User: The target is an antibiotic biosynthesis monooxygenase family protein from bacteria.

Target sequence: MIRIAYKWKVQKSNQEKFKTAWAKATSKIRASKNGARGSVLLHSHQDSTEFLTIARWDTIESWQQFWKSPLKKEMQPMHDIAERLSVDVFEEIEDFTI

Starting nanobody, numbered sequentially: EVQLQASGGGLVQAGGSLRLSCAASRSLFDFLRLGWYRQAPGKQRELVASITDYGKIKYPDSVKGRFAISRDNAENTVYLQMNSLKPEDTAVYYCNTRDLRGREFWGQGTQVTVSS

Co-folded model of the target and the binder:
């Protein structure tokens, strides 16, 4: 199980649009049955223009295939109104959340 | 591993144009970002142009309107069109990529010299 952490810079005037764009993209990508397990959207308490989205994928290969697929364009509306600052890939070791 | 080969540098008079090319050893679809940087003697390396996998382009004010980044996915090549060149544009120019895991790769530099 893989986690993909995306950090975003989102100007205040675009933040509601960003949340809407993220929700639409996440719903379509998860419904594709290509190994996507959904995403969480987090807003920084320390920088009000920073957001973190964390996607969950079955494997790194399934995420890489998504990146090379037409489905990748579902994220385009997020990129139109925000700046992606980083992409970090993690392997999930343990999850003790409820 | 990614190999990047930059070419197209040379000597040009002020007001002239050059086109730099950077051939990648892999598909350009493997990268989150493609870019050009330059470094003049005694200065820090600076961004000149970048394009993301979603087509978002950035230029610093010093080159905006004069330089244009583009890509040819069929040839796995990134271009920098440089117009209205100034002596201040004299530098070694480097191409750079960032892959899907955030790893950066750098090409060898190509010298651009703009004479007055």

Model: The structures and binding effects described here are computed rather than measured, however plausible they seem.

User: What does K58L do in the binder's CDR2, where K58 forms a salt bridge with the target's E83?

Model: It is predicted to weaken binding, and no reliable pose emerges. Leucine has no charge to pair with E83, which probably accounts for the loss. The starting design remains the current lead.

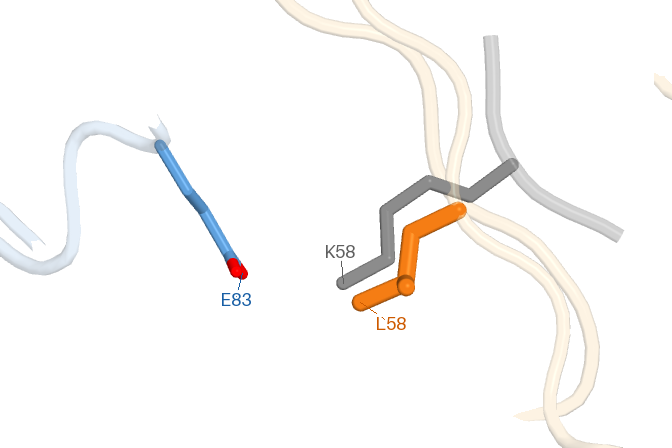
K58L is shown beside E83, with the old side chain gray, the new one orange and target residues blue. In every panel, a dashed line is a polar contact in that particular model; the text follows the consensus of the predictions, so the two can differ.

User: What about F29L+I57L? F29 in CDR1 only grazes the target's W67, and I57 in CDR2 has no lasting contact.

Model: This variant scores below the current lead, with an uncertain pose. The original contacts offer little explanation, though these side chains may help shape their loops.

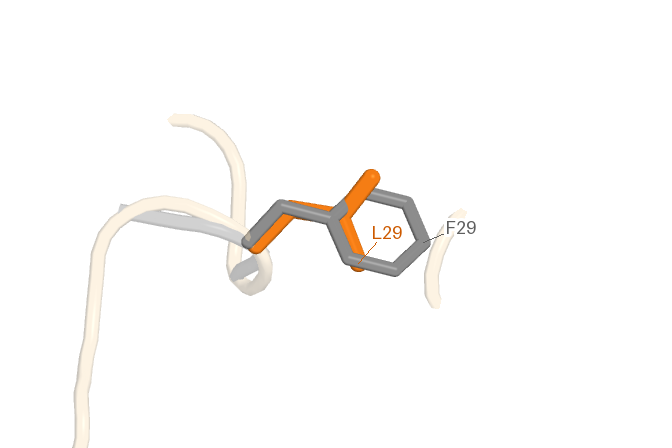
F29L is overlaid on the earlier pose, with no target residue close enough to draw.

User: Next is Y54K+G102D. Y54 in CDR2 rests against the target's W67, K72, M75, Q76 and H79, with hydrogen bonds to K72 and Q76. G102 in CDR3 makes no steady contact.

Model: Predicted binding is much weaker, and the binder cannot be placed reliably. Lysine likely fills the ring's place poorly and brings positive charge near the target's K72, but G102D may share responsibility.

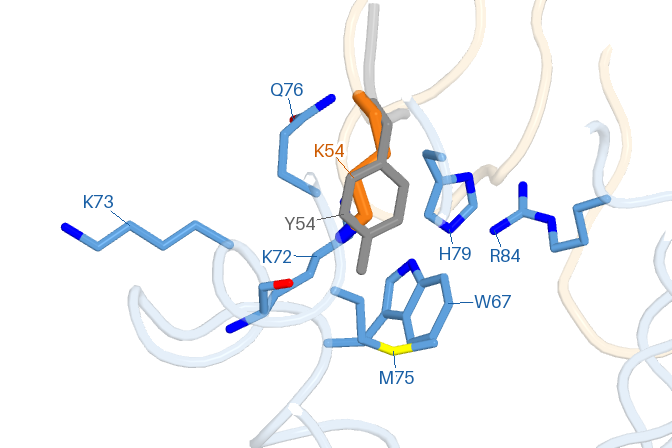
Y54K is overlaid on the earlier pose among W67, K72, M75, Q76 and H79.

User: Does E104D matter? E104 in CDR3 has no steady partner on the target.

Model: Predicted binding is essentially unchanged. Aspartate keeps the charge and also stays clear of the target. The replacement is not kept.

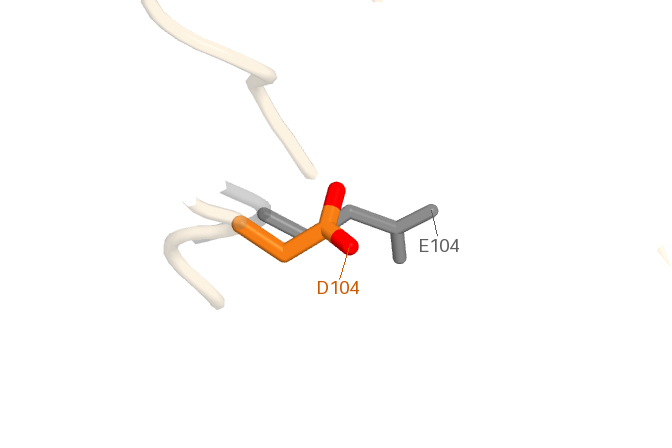
E104D is shown with no target residue close enough to draw.

User: How does D53E+K56Y fare in CDR2? D53 lies against the target's W67 and K72, hydrogen bonds to both, and forms salt bridges with K72 and R84. K56 hydrogen bonds to the backbone of the target's H79 and A82.

Model: The pair is predicted to destabilize the complex greatly, leaving no trustworthy pose. Glutamate may be too long for aspartate's network, and tyrosine lacks lysine's amino group. Either could be responsible.

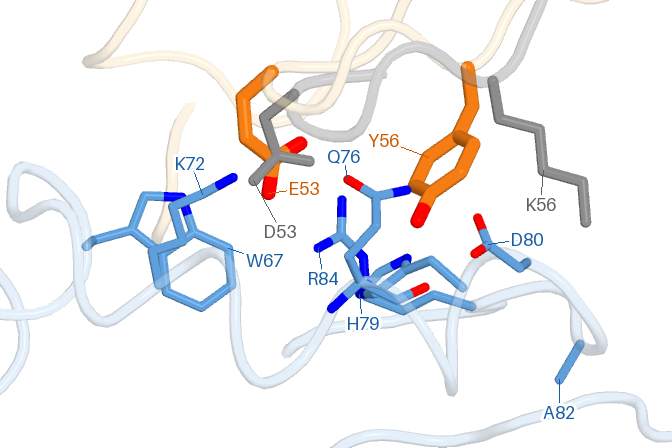
D53E+K56Y is overlaid on the earlier pose near W67, K72, H79, A82 and R84.

User: And R33G+Y54F? R33 in CDR1 makes no steady contact, while Y54 lies against the target's helical surface and hydrogen bonds to the backbone of its K72.

Model: This variant is predicted to strengthen binding and becomes the current lead. F54 keeps the ring's packing and the backbone hydrogen bond to Q76, though both it and D53 lose a hydrogen bond to K72. G33 makes no contact. The ring seems to matter more than the hydroxyl, but the contacts don't explain the gain or assign it to either replacement.

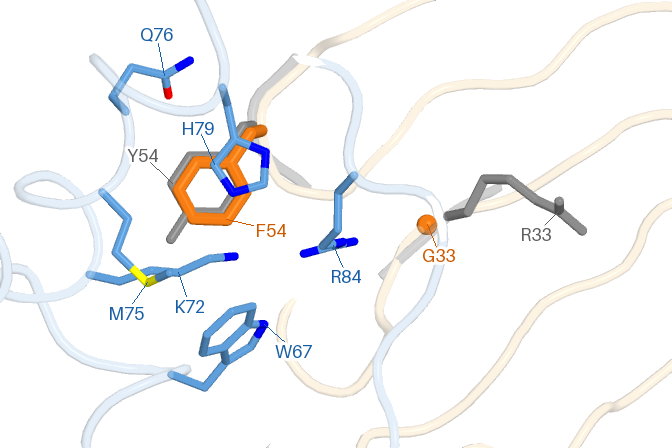
R33G+Y54F is shown with W67, K72, M75, Q76 and H79.

User: What does E104D do in this background, where E104 still has no steady contact?

Model: It scores about level with the current lead and is set aside. D104 again finds no partner, so the length of this acid appears unimportant.

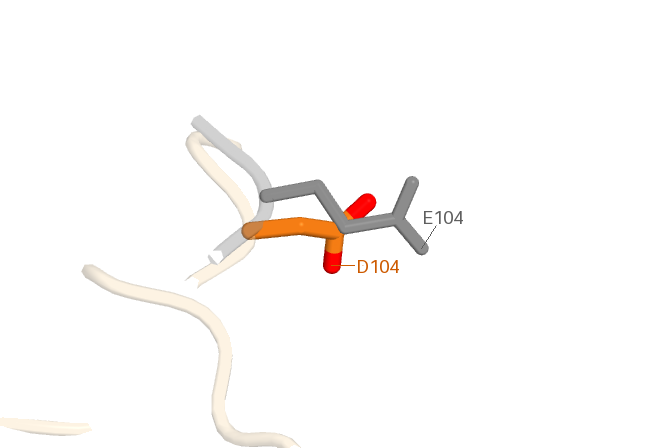
E104D appears with no target residue within drawing range.

User: What about D53Y, replacing the aspartate that hydrogen bonds to the target's W67 and pairs with its K72 and R84?

Model: Predicted binding is far weaker, with no dependable pose. Tyrosine removes the negative charge between two basic residues and adds considerable bulk. This single replacement suggests that the site needs a compact acid.

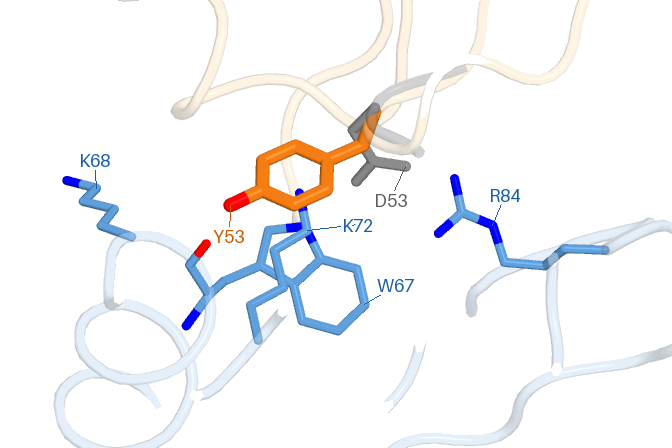
D53Y is overlaid on the earlier pose near W67, K68, K72 and R84.

User: Consider D53E+F54L+L100Y. D53 holds those salt bridges, F54 covers the target's patch around M75 and H79, and L100 in CDR3 nestles against its W63, Q64 and W67.

Model: The variant scores far below the current lead, and its placement is uncertain. Each replacement reshapes a contacting side chain, so poor fit is plausible at any of them. Both variants containing D53E fare badly, but neither isolates it.

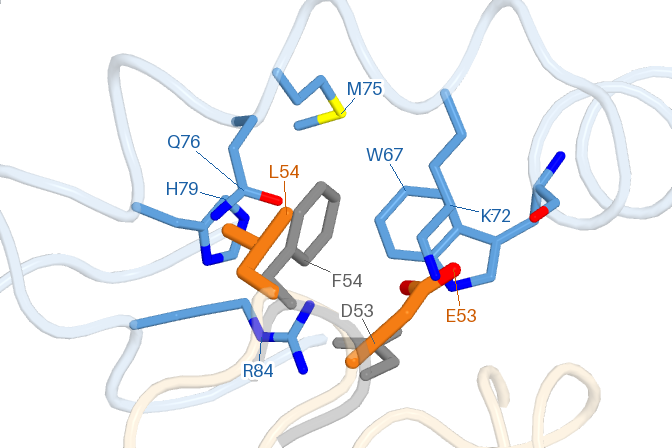
D53E and F54L are overlaid on the earlier pose near W67, K72, M75, H79 and R84.

User: How about L32I+F54Y+E104D? L32 in CDR1 touches the target's W67 and V87 and makes a backbone hydrogen bond to its R84. F54 sits on the helical patch, and E104 has no partner.

Model: Predicted binding is about the same, so the current lead stands. I32 keeps leucine's contacts, D104 has none, and Y54 and D53 regain their hydrogen bonds to K72. The binder's D30 loses its salt bridge with the target's K68. Gains and losses may cancel, and either ring seems acceptable at position 54.

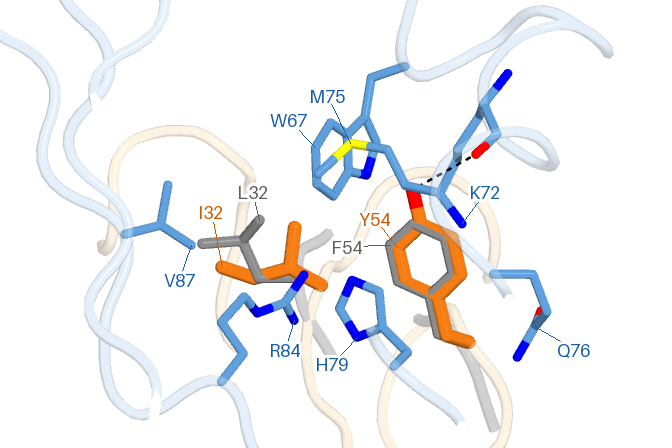
L32I and F54Y are shown with W67, K72, M75, H79, R84 and V87.

User: What happens with G102A, at the CDR3 glycine that has no steady contact?

Model: It is predicted to strengthen binding greatly and is carried forward. A102 only brushes the target's V87 and V89, but the binder's L100 gains a backbone hydrogen bond to Q64 and contact with K68, while D53 recovers its backbone hydrogen bond to K72. Alanine is less flexible than glycine, so it may settle the loop in a shape that fits better.

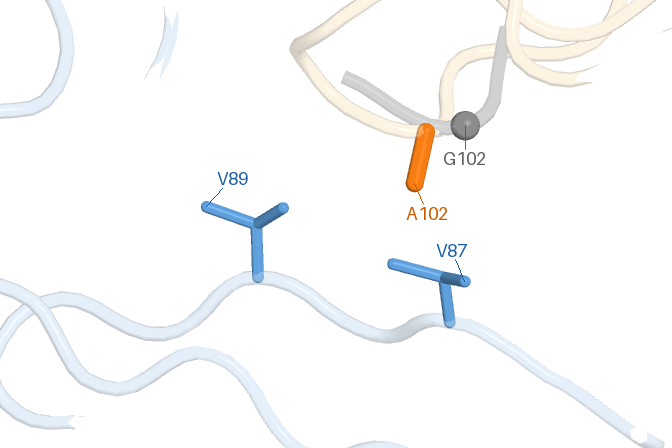
G102A is shown beside V87 and V89.

User: And L100E? L100 now touches the target's W63, Q64, W67 and K68, with that backbone hydrogen bond to Q64.

Model: This replacement is predicted to destabilize the complex severely. E100 holds no steady contact, and D53 loses its backbone hydrogen bond to K72. Burying a charge against tryptophans is costly, which probably explains why the glutamate disengages.

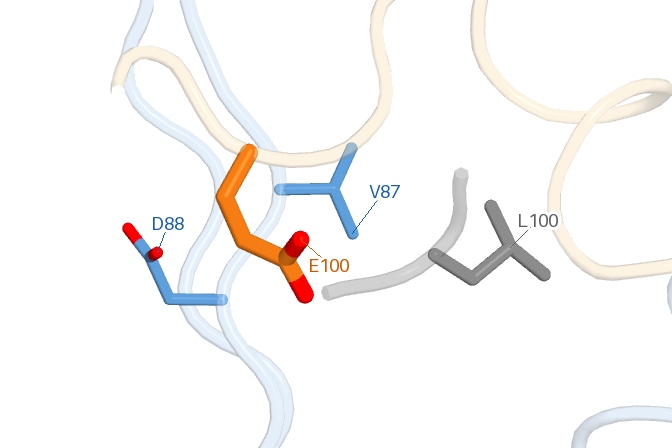
L100E is shown near V87 and D88, with the old binder overlaid on the new pose.

User: What of F29Q+L34M+G55D? F29 just brushes the target's K68, while L34 in CDR1 and G55 in CDR2 have no stable contacts.

Model: Predicted binding is stronger, making this the current lead. Q29 still only brushes K68, and M34 and D55 stay off the target, but the binder's K56 gains a salt bridge with the target's D80. The benefit may come indirectly through loop positioning, and no single replacement can be credited.

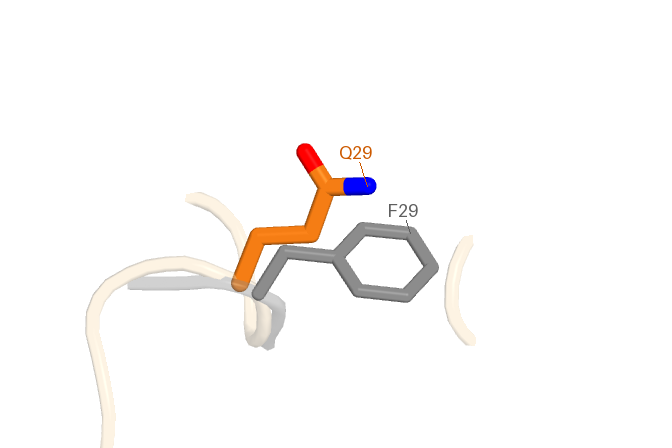
F29Q is shown with no target residue near enough to draw.

User: What does L32I do alone? L32 still touches the target's W67 and V87 and bonds through the backbone to R84.

Model: It scores far below the current lead. I32 retains those contacts, but the binder's D53 loses its backbone hydrogen bond to K72 and K56 loses its bridge to D80. A likely unfavorable approach of the binder's R26 to the target's K68 also disappears. Isoleucine branches nearer the backbone and may shift the loops. Since it appeared in a neutral combination earlier, its cost seems to depend on the surrounding sequence.

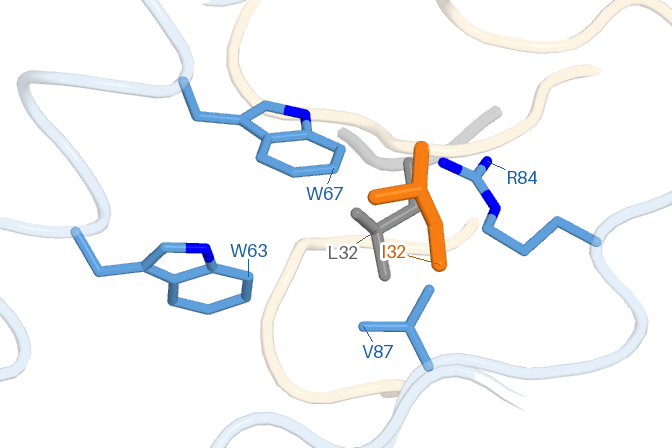
L32I is shown with W63, W67, R84 and V87.

User: What about K56I, given that K56 lies against the target's H79 and D80 and pairs with the latter's charge?

Model: Predicted binding is weaker. I56 still touches H79 but loses D80 altogether, probably because it has neither lysine's reach nor its charge.

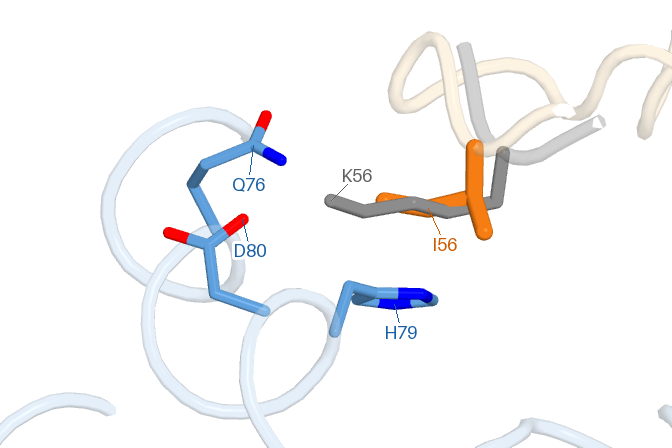
K56I is shown near Q76, H79 and D80.

User: How does D30Y+L32V+F54D compare? D30 in CDR1 pairs with the target's K68, L32 touches its W67 and V87, and F54 covers its helical patch.

Model: The combination is predicted to weaken binding sharply, and no convincing pose forms. It removes a salt-bridging acid, shrinks a hydrophobic side chain and puts a charge where a ring sat. All could contribute.

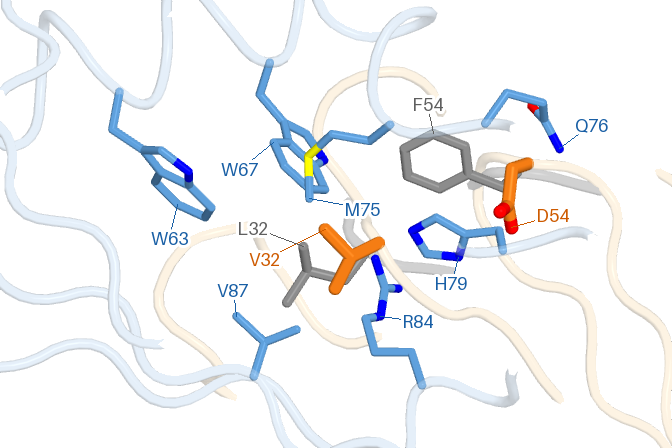
L32V and F54D are overlaid on the earlier pose near W67, M75, H79, R84 and V87.

User: And L32F+L100S+A102F? L32 touches the target's W67 and V87, L100 rests on its W63, Q64 and W67, and A102 skims its V87, D88 and V89.

Model: This variant scores far below the current lead. F32 adds contact with W63, and F102 presses against W63 and V87 through V89, but S100 only grazes W63 and Q64. The binder's R101 leaves the target's I60, and D53 loses its backbone hydrogen bond to K72. The added rings apparently fail to make up for leucine's packing, or may themselves displace the loops.

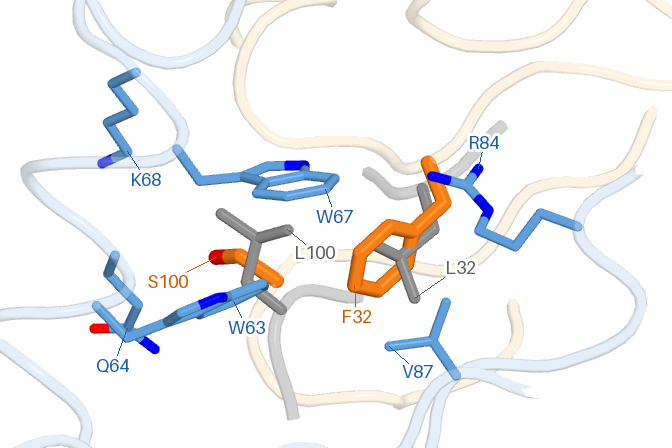
L32F and L100S are shown with W63, Q64, W67, K68, R84 and V87.

User: Which design comes out best overall?

Model: It carries F29Q+R33G+L34M+Y54F+G55D+G102A. Its predicted binding is much stronger than the starting design's, and its interface is modelled with confidence.

Its sequence is: EVQLQASGGGLVQAGGSLRLSCAASRSLQDFLGMGWYRQAPGKQRELVASITDFDKIKYPDSVKGRFAISRDNAENTVYLQMNSLKPEDTAVYYCNTRDLRAREFWGQGTQVTVSS

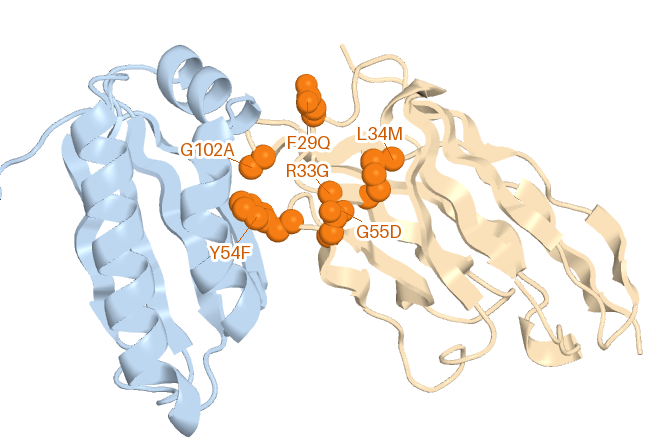
The whole final complex is shown with the target pale blue, the binder pale orange and the changed side chains as orange spheres.

User: What does this target want from a binder?

Model: The predictions favor hydrophobic side chains around the target's W67, bordered by complementary charges. On the binder, that means leucine at 32 against W67 and V87, leucine at 100 against W63, Q64 and W67, and phenylalanine or tyrosine at 54 over M75, Q76 and H79. Alanine at 102 is strongly favored over glycine, possibly because it steadies CDR3.

The favored charges are a short acid at binder position 53 for the target's K72 and R84, lysine at 56 for D80 and lysine at 58 for E83. The binder's D30 also pairs with K68 and its R101 touches I60, though neither is tested alone.

The predictions argue against bulk at 53, charge at 100, loss of either lysine and, in the best design, isoleucine at 32. Variants lacking a ring at 54 also fare badly, though always alongside other replacements. Extra contacts are no guarantee of a gain, so each replacement is best judged by how the whole interface responds.